# Designing a minibinder against an FF domain-containing protein

The target was an FF domain-containing protein from Rhabditomorpha, and the sequence used may be just one domain of it. The binding site was a mostly helical surface, rich in acidic side chains, with some basic and hydrophobic ones among them.

Target sequence: MLDKTRKESLYDDHIKSLERKRRDAFFHVLDNHEKITPMMRWRDAKRIIQDEEETFMKVASNSERKVEKDFRDWQERRHDQLTDEFKEMLSETKIITHKSKKLMEEGEQHMKDILAVLENDKRWVRMTAMSPSERDRMLEDHIDILNRKGTPPPPTQQERERRKL

The starting design was a minibinder of 72 residues in three helices: MREGAARGRRLLRLFLFAARRELELGVKTPDAVEAEYRRRFGRPPRDAAPEDLAELEARWRRLIARFRRRAA

In silico complex, binder last:
Amino acid sequence: MLDKTRKESLYDDHIKSLERKRRDAFFHVLDNHEKITPMMRWRDAKRIIQDEEETFMKVASNSERKVEKDFRDWQERRHDQLTDEFKEMLSETKIITHKSKKLMEEGEQHMKDILAVLENDKRWVRMTAMSPSERDRMLEDHIDILNRKGTPPPPTQQERERRKL
Amino acid sequence: MREGAARGRRLLRLFLFAARRELELGVKTPDAVEAEYRRRFGRPPRDAAPEDLAELEARWRRLIARFRRRAA
């Protein structure tokens, strides 16, 4: 036997579950869309969605304000996801070593070899679609980090004094 | 400054090689790659030396002209 307050709470939980399922379906559509990226303004994404009847039917809602909020939440989640996958890809790419920074300064061949490995990885392609400038910055940051890990630490003050002797 | 200039040069070369591959694979049009170039290098990176930017521009113009002739 449920009192009135408990019945209202169960109904509210059911409504929230339906809204979550609709939001998840919307995110699934966005994740797999060829033209929509997390860097895109809502106005531009909305135009694409409205021009595509099948996509629009999957995400239609009584409130554009709610759809826009869900889009902004998707943008943040998707950006983090793509960034994390990209970092994982870089950590798995064995041709990139602590020597890569110097090799790339000495010529262009090492850069070409790295790109030949990465260009077919879906994580590289997805980051490229989102932001080529962030893709390139993250690759260069990774190379710099590896170079620092392979460089011997500076000598301590005590060690510096011994070397001079 | 030497370290920043070397990083800037690597970033410029990376853009050029990646753009070339995208054009060769047909996954982007010359107009799309030109738009990305303008968006990214309309305000050049602070750590890019002027001579490296000039080299990028020259190689870029040759690349784009080549693929625009093929698209026509």
């Amino acid at each position: 036997m449920l009192d009135k307050t408990r019945k209202e709470s169960l109904y509210d939980d059911h409504i929230k579950s339906l809204e979550r399922k609709r939001r998840d379906a919307f995110f699934h559509v966005l994740d797999n869309h060829e033209k929509i990226t997390p860097m895109m303004r809502w106005r531009d994404a909305k135009r694409i969605i409205q021009d595509e009847e099948e996509t629009f039917m999957k995400v239609a809602s009584n409130s554009e304000r709610k759809v826009e909020k869900d889009f902004r939440d998707w943008q943040e989640r998707r950006h983090d996801q793509l960034t994390d996958e990209f970092k994982e890809m870089l950590s798995e790419t064995k041709i990139i070593t602590h020597k890569s920074k110097k090799l790339m300064e000495e010529g262009e061949q090492h850069m070409k070899d790295i790109l030949a490995v990465l260009e077919n990885d879906k994580r590289w392609v997805r980051m490229t679609a989102m932001s080529p400038s962030e893709r390139d910055r993250m690759l260069e940051d990774h190379i710099d980090i590896l170079n620092r890990k392979g460089t011997p630490p500076p000598p301590t003050q005590q060690e510096r004094e011994r070397r001079k002797l | 400054m030497r370290e920043g200039a070397a990083r800037g040069r690597r970033l410029l070369r990376l853009f050029l090689f990646a753009a070339r591959r995208e054009l060769e694979l047909g996954v982007k049009t010359p107009d799309a790659v030109e738009a990305e170039y303008r968006r990214r290098f309309g305000r050049p990176p602070r750590d890019a030396a002027p001579e490296d930017l000039a080299e990028l521009e020259a190689r870029w113009r040759r690349l784009i002209a080549r693929f625009r002739r093929r698209a026509a």

All structures and binding effects described here were computed, and however plausible they seem, none was measured.

At the start, the binder's first helix made most of the contacts. Its Leu11, Leu14 and Phe17 lay against the target, while Arg7, Arg10, Arg21 and Glu22 formed salt bridges. Glu36 and Arg40 reached in from the second helix, and Arg59 from the third. Each trial applied one or more swaps to the baseline, meaning the best design up to that point. Below, residues numbered above 100 are the target's, and all others are the binder's.

## Trial 1: L25R

L25R rendered the binder more potent at binding the target in the prediction. Leu25, in the first helix, had made no lasting contact. Arginine lay against the target's Glu119 and hydrogen-bonded to its backbone. The longer, polar side chain probably helped by extending the interface to an acidic spot that leucine had left unused. This variant became the baseline.

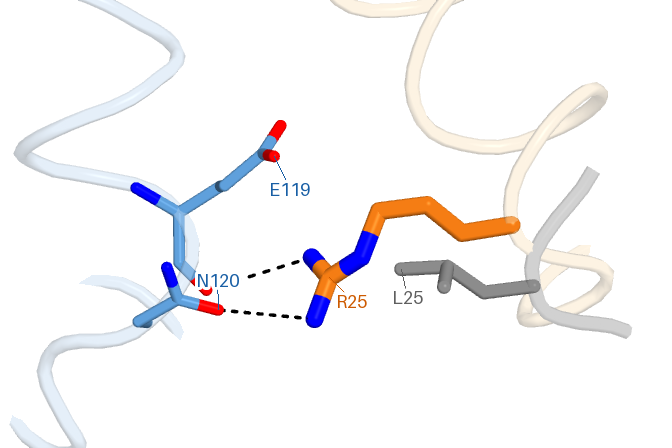
L25R beside Glu119 and Asn120, with the old side chain in gray, the new one in orange and the target's residues in blue. Each close-up shows one of several predicted models, with close polar atoms joined by dashes; the text counts only contacts that most of the models share.

## Trial 2: F17L/K28M/W60Y

Grafting F17L/K28M/W60Y onto the baseline improved its predicted grip on the target. Leu17 kept the phenylalanine's contacts with Glu108, Met111 and Lys112. The loop residue Lys28 had only grazed Thr128 and Pro132, and neither Met28 nor position 60 engaged the target.

Elsewhere, Arg13 exchanged a hydrogen bond to the Met104 backbone for a salt bridge with Glu108, and Arg25 traded its backbone bond for a salt bridge with Glu119. The smaller leucine may have made room for Arg13, but no swap could be credited alone. All three were carried forward.

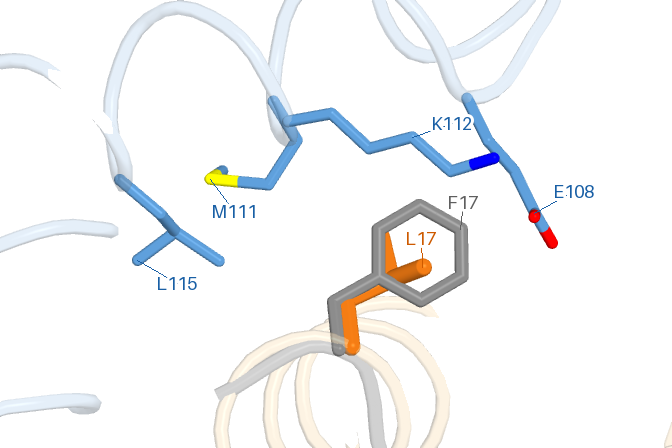
F17L with the target's Glu108, Met111, Lys112 and Leu115.

## Trial 3: R7P/L17V/R25H

Predicted affinity for the R7P/L17V/R25H variant went down sharply. Pro7 lost the arginine's salt bridges to Asp141 and Asp144. His25 only brushed Glu119, where Arg25 had formed a salt bridge while also hydrogen-bonding to Asn120. Val17 kept the leucine's partners and added Leu115, but Arg13 lost its pairing with Glu108. Weaker charge pairing along the first helix was a likely cause, and the baseline was kept.

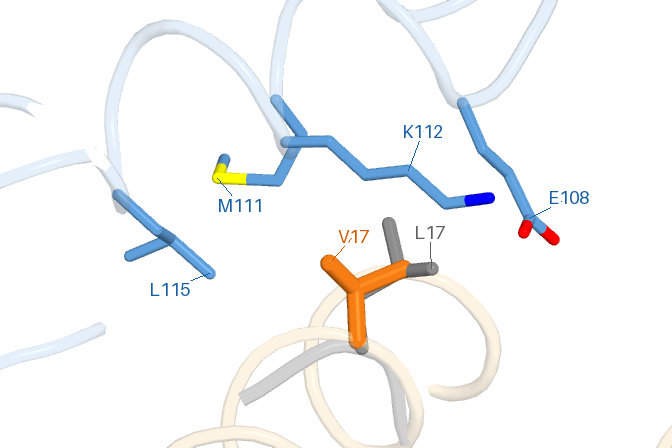
L17V among the target's Glu108, Met111, Lys112 and Leu115.

## Trial 4: R21M/R40Y/R59L

R21M/R40Y/R59L rendered the binder far less potent in the prediction, and no reliable bound arrangement emerged. In the baseline, Arg21 had paired with Glu119, Arg40 with Asp136 and Arg59 with Glu108. Uncharged replacements could not form such salt bridges, which may explain the result, although the cost of each swap was unknown. The swaps were dropped.

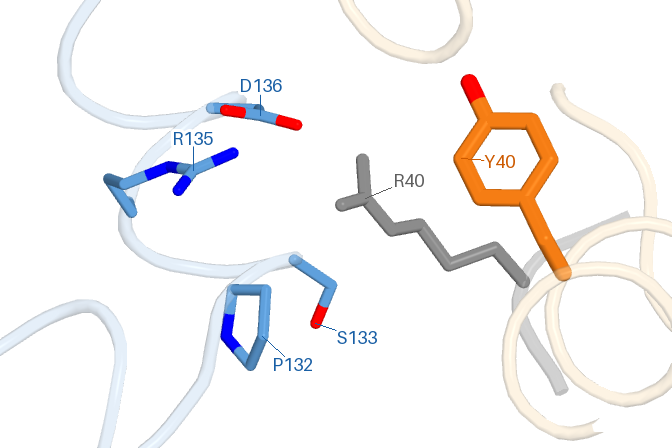
R40Y laid onto the baseline's pose, near the target's Pro132, Ser133, Arg135 and Asp136.

## Trial 5: E55P

Grafting E55P onto the baseline left its predicted grip essentially unchanged. Position 55, in the third helix, had no stable contact with the target as either glutamate or proline. Proline often disrupts helices, but any disturbance here apparently spared the interface. Glu55 was retained.

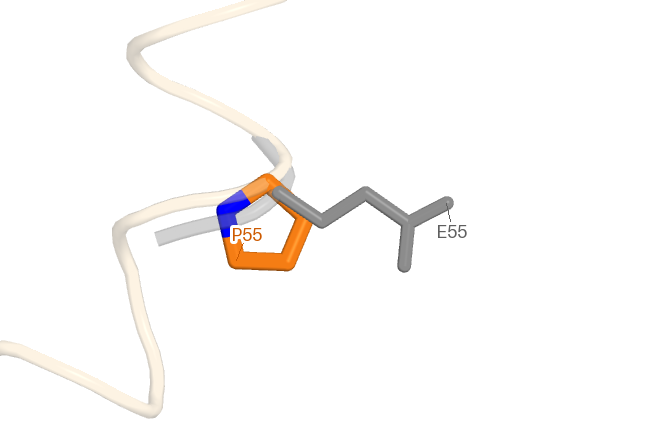
E55P, with no target residue close enough to be drawn.

## Trial 6: F15V/E22I/E36D

Predicted affinity for the F15V/E22I/E36D variant fell steeply, and its position on the target could not be modelled with confidence. Phe15 had barely reached Asp136, Glu36 had rested against Pro132, and Glu22 had formed a salt bridge with Arg135. Removing that last pairing was the most obvious chemical loss, though the other swaps may have contributed. The baseline stayed.

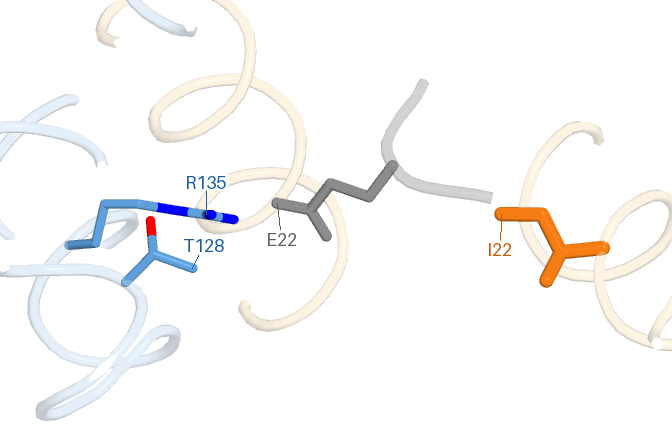
E22I placed on the baseline's pose, beside the target's Thr128 and Arg135.

## Trial 7: R40Q

R40Q rendered the binder neither more nor less potent, as far as the prediction could tell. Arg40, in the second helix, had formed a salt bridge with Asp136 but also sat near the positive Arg135. Glutamine gave up both interactions and stayed against Ser133. The lost attraction and the relieved repulsion may have roughly cancelled. The swap was not adopted from this trial.

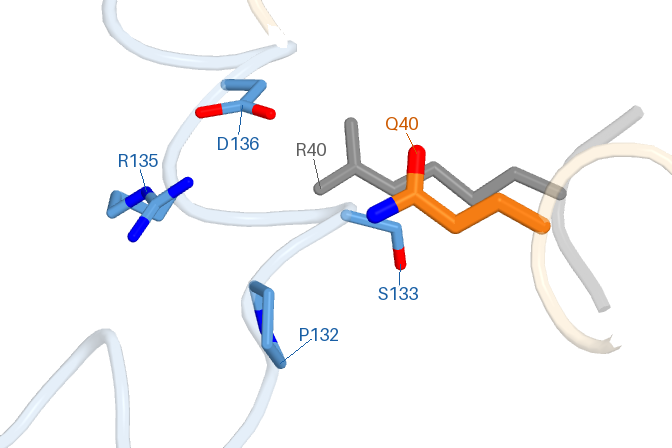
R40Q with the target's Pro132, Ser133, Arg135 and Asp136.

## Trial 8: R7V/L11Y/R59H

Grafting R7V/L11Y/R59H onto the baseline greatly loosened its predicted grip. Val7 and His59 no longer engaged the target, so the salt bridges from Arg7 to Asp141 and Asp144 and from Arg59 to Glu108 were gone. Tyr11 stayed against Asp136 and hydrogen-bonded to the Ser133 backbone, but lost the leucine's contact with Glu140. Arg25 regained its bond to the Glu119 backbone. The added hydrogen bonds seemed a poor exchange for charge pairing on such an acidic surface, and the variant was set aside.

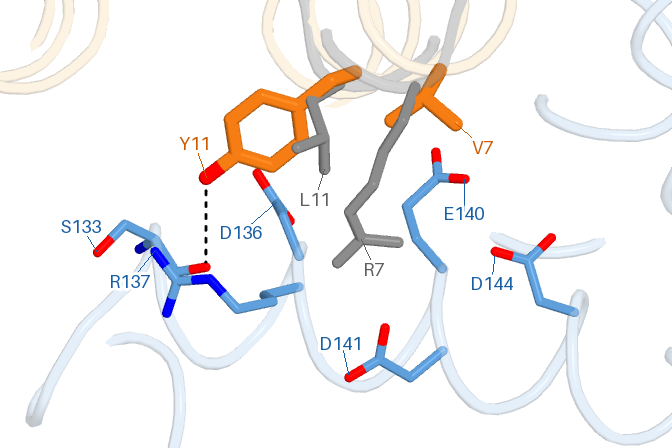
L11Y and R7V facing the target's Ser133, Asp136, Arg137, Glu140, Asp141 and Asp144.

## Trial 9: A32Q/R40Q/R62E

Predicted affinity for the A32Q/R40Q/R62E variant went up. Positions 32 and 62, in the second and third helices, stayed clear of the target before and after. Gln40 behaved as in trial 7, and Arg10 lost its salt bridge to Asp144.

The contacts did not explain the gain. Since R40Q alone had been neutral, the other swaps presumably contributed indirectly, perhaps through the binder's fold or charge balance. This variant became the baseline.

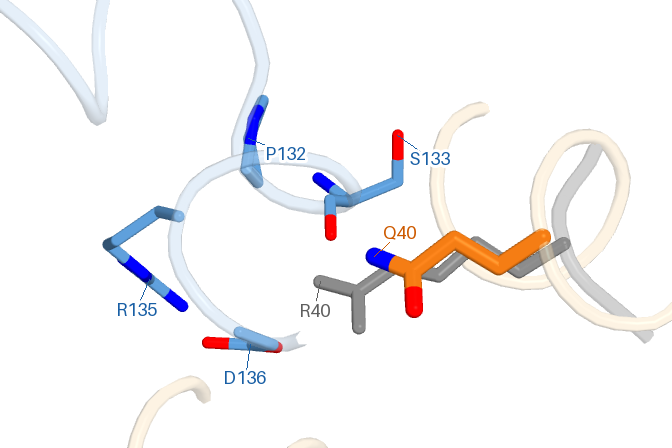
R40Q next to the target's Pro132, Ser133, Arg135 and Asp136.

## Trial 10: L17M/E22L/Q40R

L17M/E22L/Q40R rendered the binder much less potent in the prediction, leaving no trustworthy model of the complex. Leu17 had sat against Glu108, Met111 and Lys112, and Gln40 against Ser133. Arginine at position 40 had been tolerated in earlier baselines, so suspicion fell more on the other swaps. As in trial 6, a hydrophobic residue had replaced Glu22, the partner of Arg135. None of the swaps was kept.

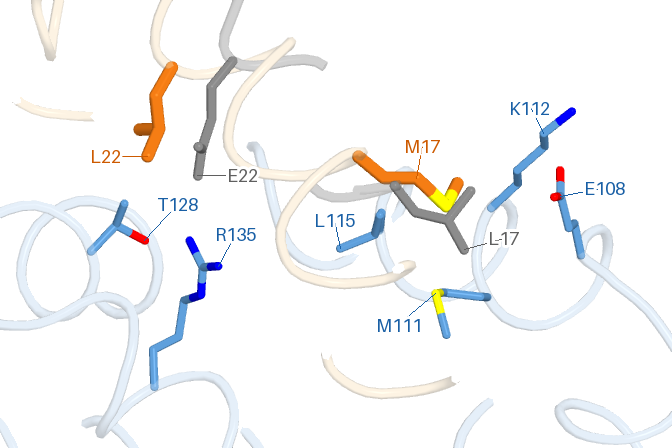
L17M and E22L with the target's Glu108, Met111, Lys112, Leu115, Thr128 and Arg135.

## Trial 11: F15R/E22Q/R25L

Grafting F15R/E22Q/R25L onto the baseline loosened its predicted grip. Arg15, like the phenylalanine, only skimmed Asp136. Gln22 made glancing contact with Thr128 and Arg135 in place of the salt bridge. Leu25 still touched Glu119 but could neither pair with its charge nor hydrogen-bond to Asn120.

Leu11 also lost Arg137, and Gln40 lost Ser133. New contacts from Glu3 and Arg10 around Lys101 apparently failed to offset the neutralized charges at positions 22 and 25. The baseline was retained.

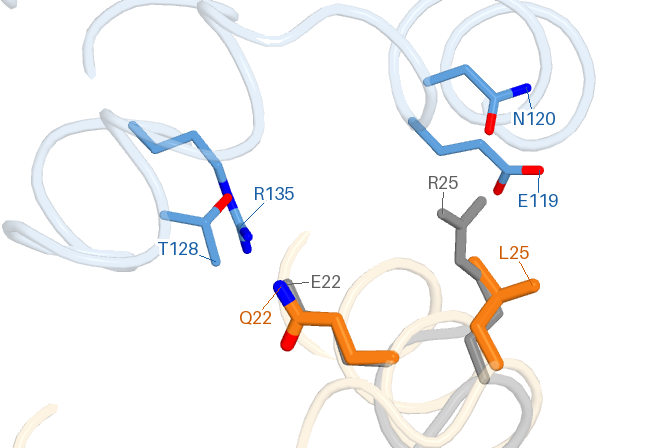
R25L and E22Q near the target's Glu119, Asn120, Thr128 and Arg135.

## Trial 12: L11V/R13Q/R59D

Predicted affinity for the L11V/R13Q/R59D variant went down. Leu11 had spanned Asp136, Arg137 and Glu140, whereas the shorter valine reached only Glu140. Arg13 and Arg59 had both paired with Glu108. Now Gln13 merely grazed that region, and Asp59 put a negative charge beside the glutamate. Thinner packing and repulsion probably outweighed the contacts that Glu3 and Arg10 again gained around Lys101. The variant was not carried forward.

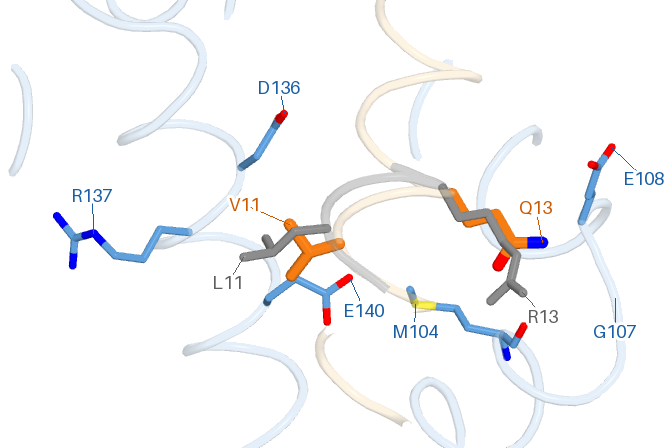
L11V and R13Q with the target's Met104, Gly107, Glu108, Asp136, Arg137 and Glu140.

## Trial 13: R2S/L17F/Q40R

R2S/L17F/Q40R rendered the binder less potent in the prediction. Position 2, in the opening loop, stayed out of contact. Arg40 recovered its salt bridge to Asp136 and bonded to the Pro132 backbone, but again lay near Arg135. Phe17 kept Glu108 and Met111 while losing Lys112, and Leu11 slipped off Asp136.

Arg13 left Glu108 for the backbones of Met104 and Gly107, roughly reversing its move in trial 2. That supported, without proving, the idea that a ring at position 17 crowded it away from its salt bridge. The baseline stood.

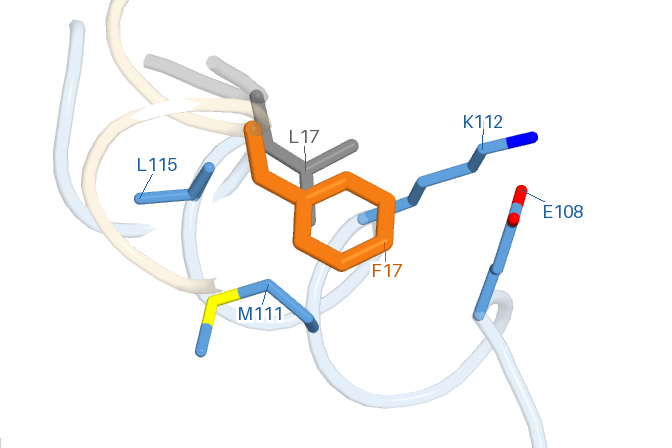
L17F against the target's Glu108, Met111, Lys112 and Leu115.

## Trial 14: E22R

Grafting E22R onto the baseline severely loosened its predicted grip. The salt bridge to Arg135 disappeared, and the new arginine only brushed Thr128. Arg25 also lost its close packing against Glu119. Salt bridges gained by Glu3 with Lys101 and by Arg10 with Asp144 did not compensate.

This lone swap showed that position 22 mattered. Together with the isoleucine, leucine and glutamine variants, it suggested that Arg135 needed a negative partner. Glu22 was kept.

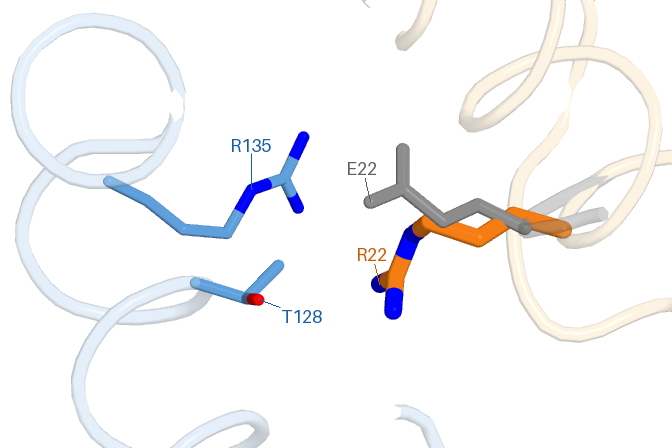
E22R beside the target's Thr128 and Arg135.

## Trial 15: L14F

Predicted affinity for the L14F variant stayed about the same. Leu14 had occupied the hydrophobic middle of the site, against Met111, Leu115 and Leu139, with Asp136 alongside. Phenylalanine kept these neighbours and also reached Trp124, while Leu11 lost Arg137 and smaller shifts occurred at Glu3 and Arg7. The patch seemed to accept a larger side chain without rewarding it, so Leu14 remained.

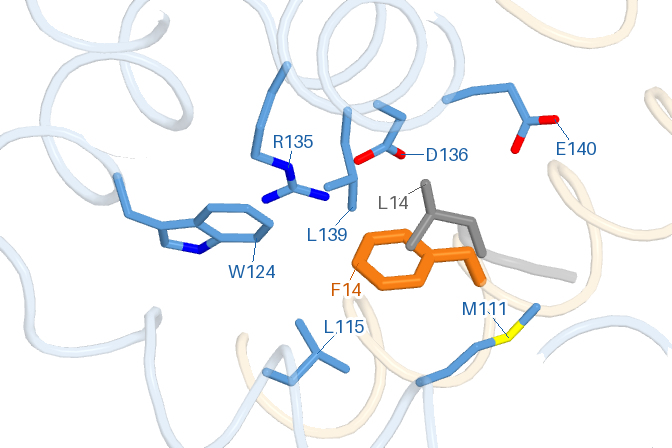
L14F among the target's Met111, Leu115, Trp124, Arg135, Asp136, Leu139 and Glu140.

## Trial 16: R10L

R10L rendered the binder less potent in the prediction. Arg10 had formed a salt bridge with Glu140, despite lying near the positive Lys101. Leucine rested against Met104 instead, and Arg7 picked up the pairing with Glu140. A positive charge at position 10 therefore appeared to be worth more than the hydrophobic contact, even with a lysine nearby. Arg10 stayed.

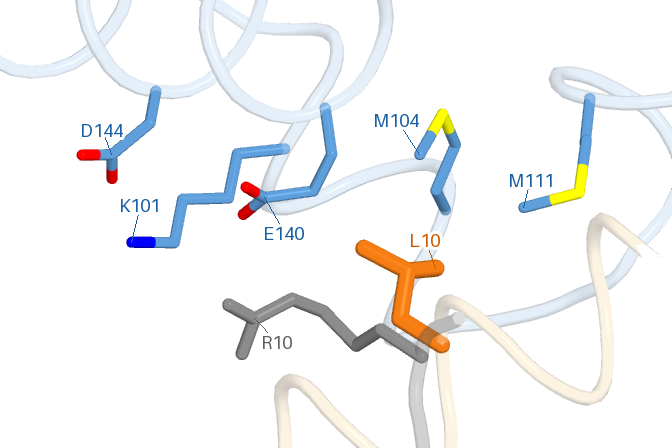
R10L with the target's Lys101, Met104, Met111, Glu140 and Asp144.

## Trial 17: R10K/L11V/R21L

Grafting R10K/L11V/R21L onto the baseline loosened its predicted grip drastically, and no dependable binding mode was found. Lysine preserved the charge that had paired with Glu140, though with less reach. Valine shortened the side chain lying over Asp136, Arg137 and Glu140, and Leu21 could not form the salt bridge to Glu119. Trial 4 had also lost both Arg21 and a well-defined complex, hinting that this arginine was an anchor, but neither trial isolated it. The swaps were discarded.

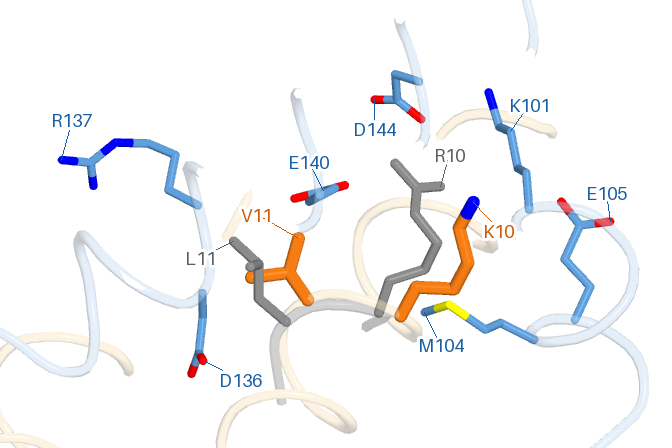
R10K and L11V near the target's Lys101, Met104, Glu105, Asp136, Arg137, Glu140 and Asp144.

## Trial 18: E36R

Predicted affinity for the E36R variant was about unchanged. Arg36 lay against Pro132 as the glutamate had, although it brought a positive charge near Arg135. Meanwhile Arg10 regained its salt bridge to Asp144, and Arg21 settled against Glu119. These effects may have balanced, or the Pro132 contact may simply have depended little on charge. The baseline was kept.

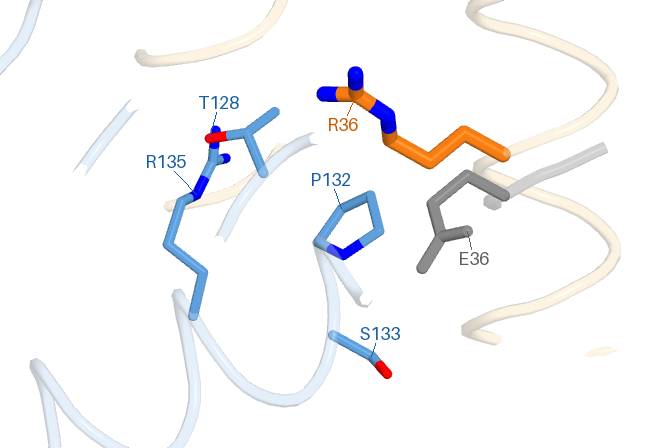
E36R with the target's Thr128, Pro132, Ser133 and Arg135.

## The final design

The best design was the one from trial 9, carrying F17L/L25R/K28M/A32Q/R40Q/W60Y/R62E. It was predicted to bind far better than the starting design, and its interface was modelled with confidence.

Final sequence: MREGAARGRRLLRLFLLAARRELERGVMTPDQVEAEYRRQFGRPPRDAAPEDLAELEARYRELIARFRRRAA

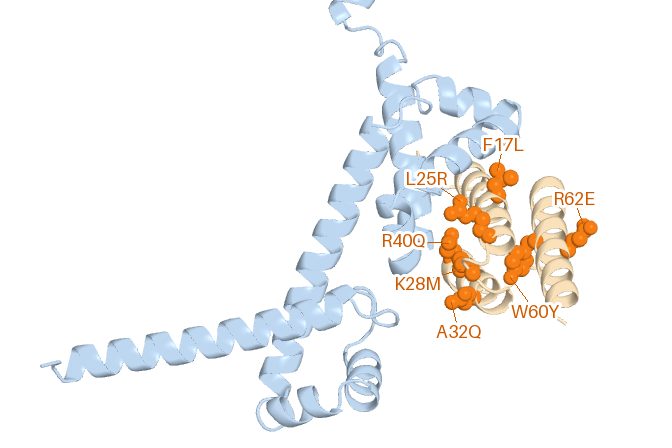
The whole final complex, with the target in pale blue, the binder in pale orange and the side chains that differ from the start as orange spheres.

## What this target wants from a binder

The predictions favored a first helix with a hydrophobic middle flanked by matched charges. Leucines at binder positions 11, 14 and 17 supplied the packing, with the latter two against the patch around the target's Met111. Phenylalanine was tolerated at 14, but no variant that replaced Leu11 or Leu17 matched its baseline.

Around this core, the models favored arginines facing the target's acids: Arg7 to Asp141 and Asp144, Arg10 to Glu140, Arg13 and the third helix's Arg59 to Glu108, and Arg21 and Arg25 to Glu119. Single swaps supported Arg10 and Arg25, while the case for the others rested on combined swaps. Position 22 called for the opposite charge, a glutamate facing Arg135. The second helix was more forgiving, accepting glutamate or arginine at 36 and arginine or glutamine at 40.

The changes to avoid, by these predictions, were removing or reversing the charge at position 22, stripping arginines from the first helix, and probably placing an acid beside Glu108.